Engineer: The target is human acetyl-coenzyme A thioesterase (ACOT12).

Target sequence: CIHWDISKQASLSDSNVEALKKLAAKRGWEVTSTVEKIKIYTLEEHDVLSVWVEKHVGSPAHLAYRLLSDFTKRPLWDPHFVSCEVIDWVSEDDQLYHITCPILNDDKPKDLVVLVSRRKPLKDGNTYTVAVKSVILPSVPPSPQYIRSEIICAGFLIHAIDSNSCIVSYFNHMSASILPYFAGNLGGWSKSIEETAASCIQFLENPPDD

Starting antibody Fv: VH: EVQLVESGAEVKKPGSSVKVSCKASGYTFYMYDISWVRQAPGQGLEWMGSIIPVYDFANYAQKFQGRVTITADESTSTAYMELSSLRSEDTAVYYCARDTRDSEGYDAFDIWGQGTTVTVSS VL: QSALTQPASVSGSLGQSVTISCTGTSSDVGGYKRVHWYQQHPGKAPNLMIYDVSKRPGVSNRFSGSKSGNTASLTISGLQAEDEADYYCQSKTSSYTDVFGGGTKLTVL

Folding the sequences together gives this model.
């Protein structure tokens, strides 16, 4: 896990985005579910499982990007997040968040401290990026209330199809040991991901009023 | 029908650069990656790198890092490969090939361009 | 450095079967990665023959693939003159790269 250092902000932000793109570019993904508008892929490597959830969304890409890059709205559609609070507005494109998660079978719920880095398409490009990675932030140390957890690499790649629709691809590089926390078991894991993806689509197609 | 059509043959001097184009038709361009594979006379196939248009991201073989640039223009459904600082050993046929990264598509190079011969001589 | 190893040549008579091997490592072939096979006739682009070790993308039933440990195999039964070509295996790795075998020239006697 990387220590946050404001003097290295630009390089840490670029590294966060690059890690997500490298994850998305991996080869050998296996389709594990295909339902209307949603495909779920997995990639198993030694002790790591990566997930790719592809969603077809009837919403403009720039709107999906705005909504998905604001993690304070994440709990509205993603049941794995209880609260997401901004720690620091590092820049227009980079924010630090404190995230809390639901309690499951453990004595304590889990929390996260993450860097969210976002990018609009370059020049004539059609792809928006929202990258997420845990960082160590001395001003927000682990607390007795939570089990401090780690996101290795996760995020969204959002590709415009036309002015009113986009493909939203979610990627998450996770340790096999964390899978039971999010899904309870392999069978329930796939169903949970399908339901979360459907909720995401609903949220993006029917956003709340400002 | 699905096709990849490459630009014509090139004769180049050592130290110069070459840029080969690969025009795709018959499918939705961003749905697939494009890889570049070369073959020197009498030699095997050598992967050079790929472009993932949907993510605006290129990945290169270590051997070519720093000399090759692979790009794509979604509006024209065309991929490009530029190889700089050419040497005589870069004389080869350069192929573009389509692939996908999942098991529902062909997780392999299912469509190939006709090949572009690049000759490097003084 | 992680080139896949194929024999330089194999030969067989019309109607016989031949097997072409493709040996890698535990990080590619042996790492449950898919292995694909391509046929290349002189002066032509490669042609995908085997998608994954157990599947065929609309190609003759005479072509089949298999994999055991770090070795993948292409078997061609009922050899015909048109099968005379170069054959390449290819695997995908978790490091975002593709790797080809060195190629095998099949001669039909």

Analyst: All structures and outcomes here come from computed predictions, not from measurements.

Engineer: With the heavy chain (HC) and light chain (LC) each numbered sequentially, what does HC Ser103Phe do?

Analyst: Predicted affinity decreases sharply. This CDR-H3 serine hydrogen-bonds to target Glu30 and the backbones of target Trp29 and Val31. With phenylalanine, the antibody cannot be placed reliably, so it is only an inference that the ring is too bulky for this polar spot. The starting design remains the baseline.

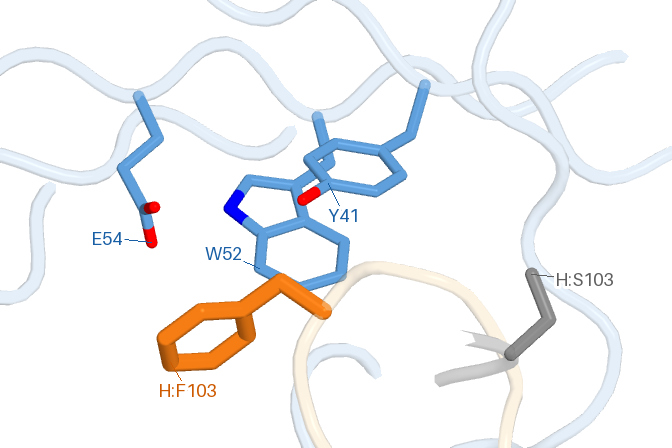
HC Ser103Phe near target Tyr41, Trp52 and Glu54, with the old binder laid onto the new pose, the old side chain gray, the new one orange and target residues blue. The close-ups each come from a single predicted structure, whose polar contacts are dashed; the text counts only contacts that most of the models share.

Engineer: What about its neighbor, with HC Glu104Asn?

Analyst: Predicted affinity is essentially unchanged, so the baseline stays. Asparagine keeps glutamate's contact with target Val31 but loses its salt bridge to target Lys39. New contacts elsewhere, including a hydrogen bond from HC Tyr55 to target Trp52, may compensate.

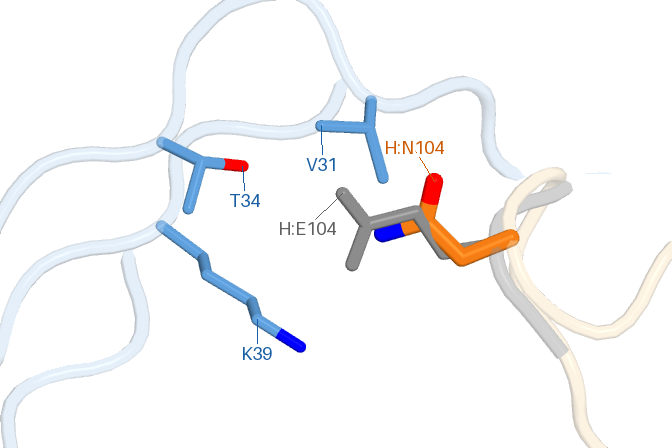
HC Glu104Asn with target Val31, Thr34 and Lys39.

Engineer: And HC Glu104Thr?

Analyst: Again predicted affinity holds level, and the replacement is not kept. Threonine also rests against target Val31 without the salt bridge, which suggests that the negative charge is dispensable.

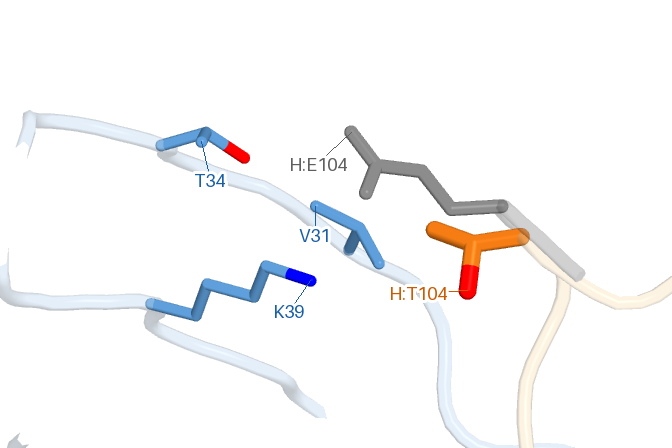
HC Glu104Thr beside target Val31, Thr34 and Lys39.

Engineer: How does HC Glu104Ser compare?

Analyst: Predicted affinity increases, and this becomes the baseline. Serine retains the contact with target Val31 and gives up the salt bridge, just as asparagine and threonine do. Its smaller size may suit the loop, but the contacts do not explain its advantage.

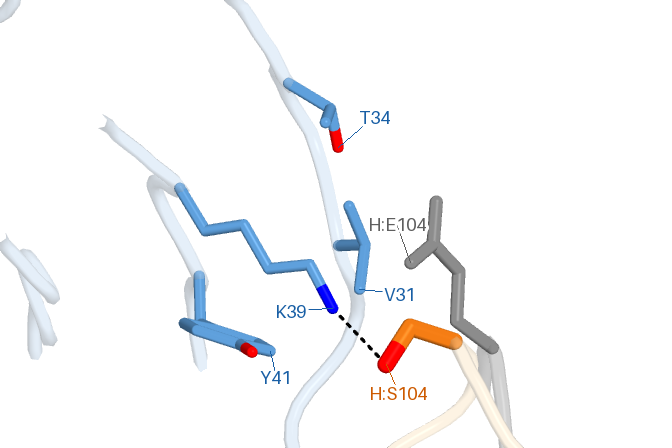
HC Glu104Ser with target Val31, Thr34, Lys39 and Tyr41.

Engineer: What happens with HC Tyr55Glu, in CDR-H2?

Analyst: There is a large decrease in predicted affinity, so tyrosine stays. Its ring lies against target Ala24, Leu157 and Phe171, whereas glutamate only grazes target Lys22 and the antibody adopts a different pose. A charged carboxylate is probably a poor match for that hydrophobic patch.

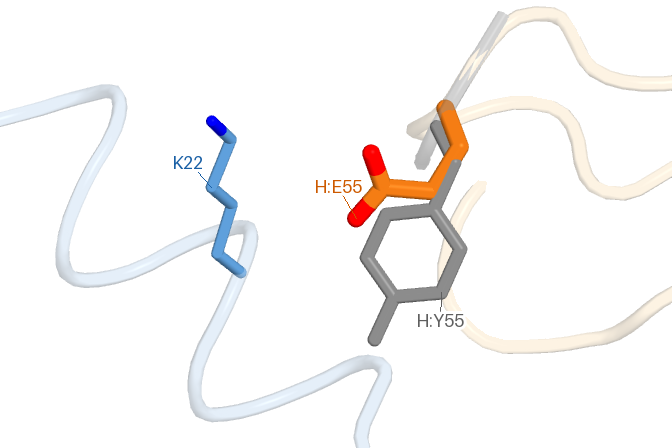
HC Tyr55Glu near target Lys22, with the old binder laid onto the new pose.

Engineer: And HC Val54Phe, one position earlier?

Analyst: Predicted affinity decreases, leaving the baseline as it is. Like valine, phenylalanine touches target His159 and hydrogen-bonds through its backbone to target Thr127 and His159. It also reaches target Ile167, but HC Phe57 loses target Lys22, and HC Ser103 loses its packing against target Glu30 and its bond to target Val31. Accommodating the rigid ring may disturb those other contacts.

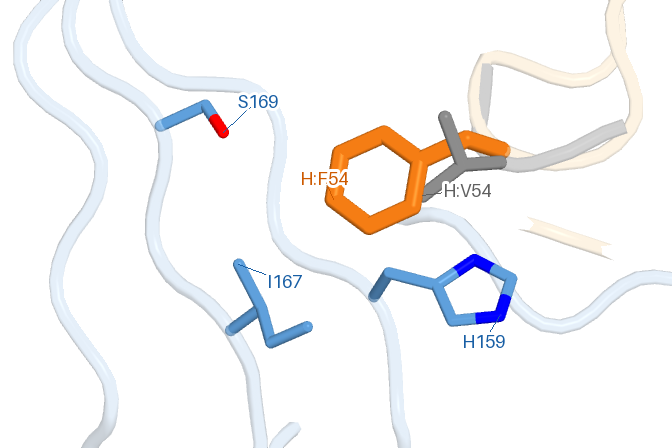
HC Val54Phe with target His159, Ile167 and Ser169.

Engineer: What does HC Val54Met give?

Analyst: A large increase in predicted affinity, making it the baseline together with HC Ser104. Methionine keeps valine's packing against target His159 and adds target Ile167. Its backbone bond to target Thr127 persists, though the one to His159 goes. Phenylalanine reaches the same residues, so the likely difference is that flexible methionine fits without costing HC Phe57 and Ser103 their contacts.

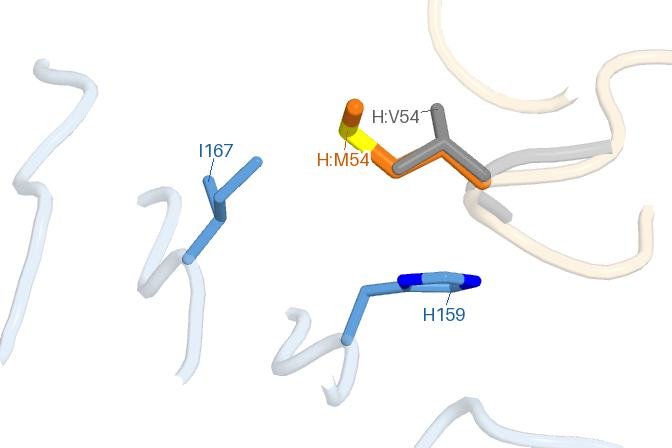
HC Val54Met beside target His159 and Ile167.

Engineer: The next step pairs HC Phe57Val with HC Asp102Val. How does it fare?

Analyst: The pair decreases predicted affinity, and neither is kept. HC Phe57 spans Lys21, Lys22 and Ala25 on a target helix, while valine reaches only Lys21. HC Asp102 sits against target Trp29, Tyr41 and Trp52, while valine merely brushes the latter two. The salt bridge from HC Asp33 to target Arg27 also disappears. Either replacement, or both, could be responsible.

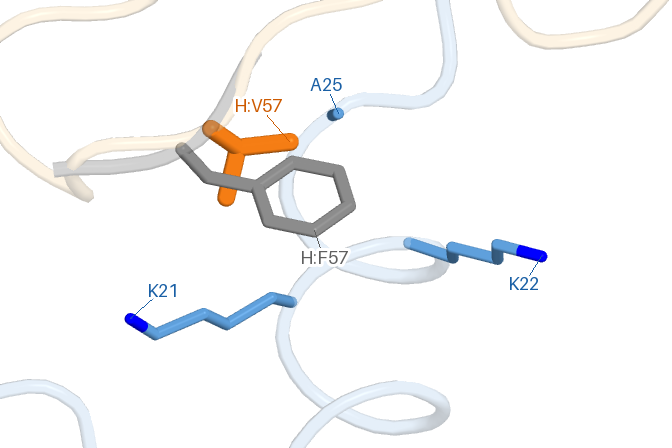
HC Phe57Val with target Lys21, Lys22 and Ala25.

Engineer: What about HC Tyr55Phe with HC Phe57Ile?

Analyst: Predicted affinity stays about the same, and so the baseline stands. At HC 55, phenylalanine loses the hydrogen bond that tyrosine makes to target Ser169 in this baseline, but it still covers the hydrophobic patch and adds target Trp52. Isoleucine at HC 57 keeps only target Lys21. The ring at HC 55 seems to matter more than the hydroxyl, although opposing effects could cancel in this pair.

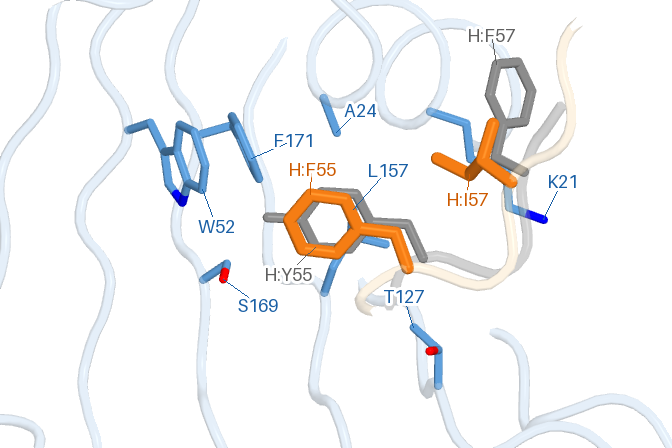
HC Tyr55Phe and HC Phe57Ile among target Lys21, Ala24, Trp52, Leu157, Ser169 and Phe171.

Engineer: And HC Ser35Trp combined with HC Phe57Leu?

Analyst: This step decreases predicted affinity and is set aside. In CDR-H1, tryptophan presses against target Arg27, which serine hardly reaches. Leucine holds target Lys21 and Ala25 but lets go of Lys22, and HC Met54 loses target Ile167. Crowding near the arginine and reduced coverage of the helix are both plausible causes, and the pair does not separate them.

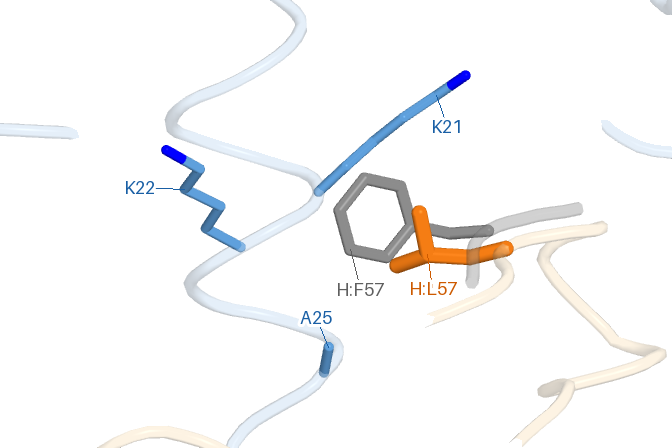
HC Phe57Leu beside target Lys21, Lys22 and Ala25.

Engineer: What comes of HC Phe109Trp together with LC Tyr96Ser?

Analyst: Predicted affinity increases, and both join the baseline. In CDR-L3, serine preserves tyrosine's contact with target Lys26 and adds a hydrogen bond to the backbone of target Arg27. In CDR-H3, phenylalanine only skims that arginine, and tryptophan has no consistent contact with the target. HC Glu74 gains packing against target Asn126, while HC Arg101 loses its backbone bond to target Trp29. The serine's new bond may help, but tryptophan could also act by shaping its loop, so the credit belongs to the pair.

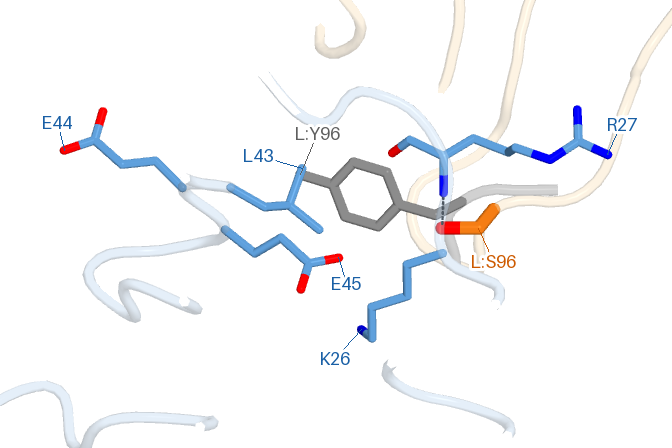
LC Tyr96Ser with target Lys26, Arg27, Leu43, Glu44 and Glu45.

Engineer: How about HC Tyr30Ala, in CDR-H1?

Analyst: It decreases predicted affinity, so tyrosine is retained. Both residues touch target His159, though a methyl group presumably covers it less well than a ring. Elsewhere, HC Asp56 loses its backbone bond to target Lys21, and HC Ser103 no longer rests against target Glu30.

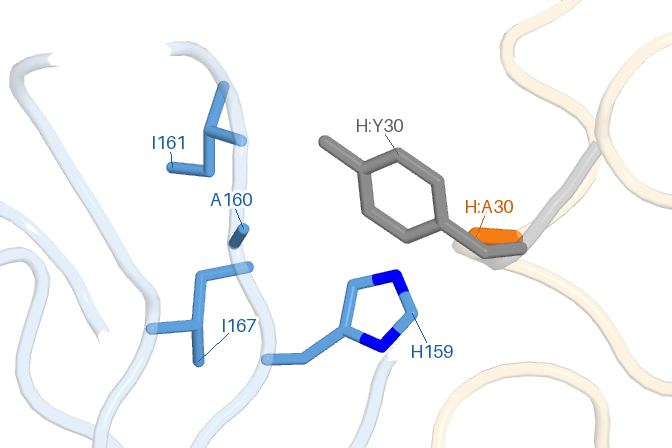
HC Tyr30Ala near target His159, Ala160, Ile161 and Ile167.

Engineer: What is the effect of HC Ser50Trp, in CDR-H2?

Analyst: A decrease in predicted affinity, so the baseline holds. Serine makes only glancing contact with target Arg27, and tryptophan lies against it. However, HC Arg101 now sits close to that arginine, bringing positive charges together, and HC Asp56 loses its bond to target Lys21. The extra bulk may upset the arrangement of charges here.

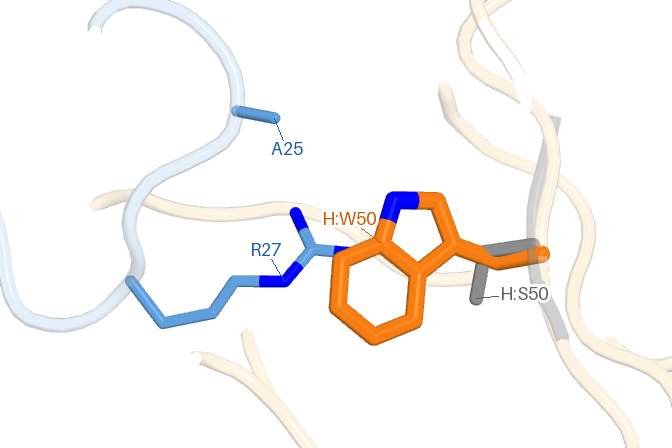
HC Ser50Trp with target Ala25 and Arg27.

Engineer: And HC Ser103Leu?

Analyst: Predicted affinity decreases, and serine stays. Its bonds to the backbones of target Trp29 and Val31 and its contact with target Glu30 give way to a bond from leucine's backbone to target Lys39. The salt bridge between LC Arg34 and target Glu30 is lost too. As with phenylalanine, a larger nonpolar side chain appears to keep the loop from settling against the target backbone.

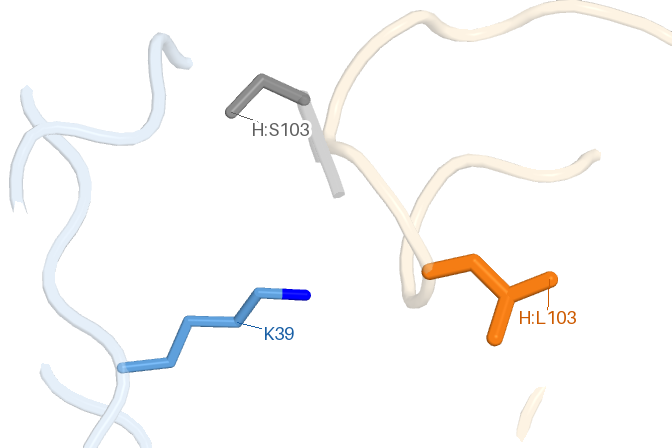
HC Ser103Leu near target Lys39, with the old binder laid onto the new pose.

Engineer: Which design ranks highest overall?

Analyst: The one carrying HC Val54Met, HC Glu104Ser, HC Phe109Trp and LC Tyr96Ser. Its predicted affinity is far above that of the start, and its interface is modelled with confidence.

Final sequence: VH: EVQLVESGAEVKKPGSSVKVSCKASGYTFYMYDISWVRQAPGQGLEWMGSIIPMYDFANYAQKFQGRVTITADESTSTAYMELSSLRSEDTAVYYCARDTRDSSGYDAWDIWGQGTTVTVSS VL: QSALTQPASVSGSLGQSVTISCTGTSSDVGGYKRVHWYQQHPGKAPNLMIYDVSKRPGVSNRFSGSKSGNTASLTISGLQAEDEADYYCQSKTSSSTDVFGGGTKLTVL

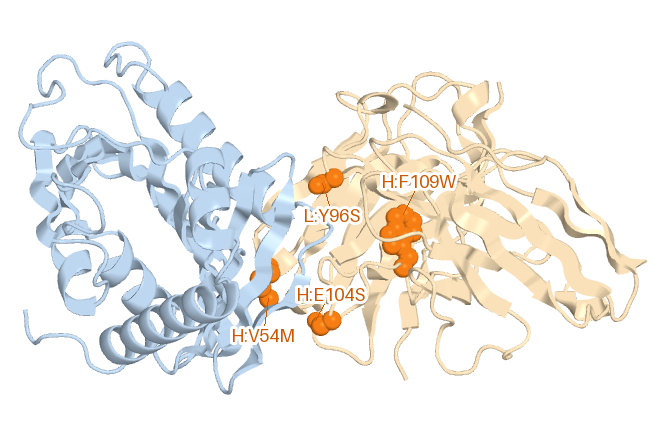
The whole final complex, with the target pale blue, the binder pale orange and the side chains that differ from the start as orange spheres.

Engineer: What does this target want from a binder?

Analyst: In CDR-H2, the predictions favor flexible, hydrophobic methionine at HC 54 against target His159 and Ile167, and an aromatic ring at HC 55 over target Ala24, Leu157 and Phe171. Phenylalanine at HC 57 covers the target helix most fully, although its alternatives appear only in pairs. In CDR-H1, tyrosine is preferred to alanine at HC 30.

In CDR-H3, they favor small polar residues: serine at HC 103 to hydrogen-bond with the target backbone, and serine at HC 104, where a salt bridge seems unnecessary. Target Arg27 is held by salt bridges from HC Asp33 and Asp99, which no step varies, and nearby LC Ser96 and HC Trp109 are favored as a pair.

The predictions argue against large nonpolar side chains at HC 103, negative charge at HC 55, a rigid phenyl ring at HC 54, and tryptophan beside target Arg27 at HC 50 and possibly HC 35. An added contact seems to help only when the surrounding interface can accommodate it.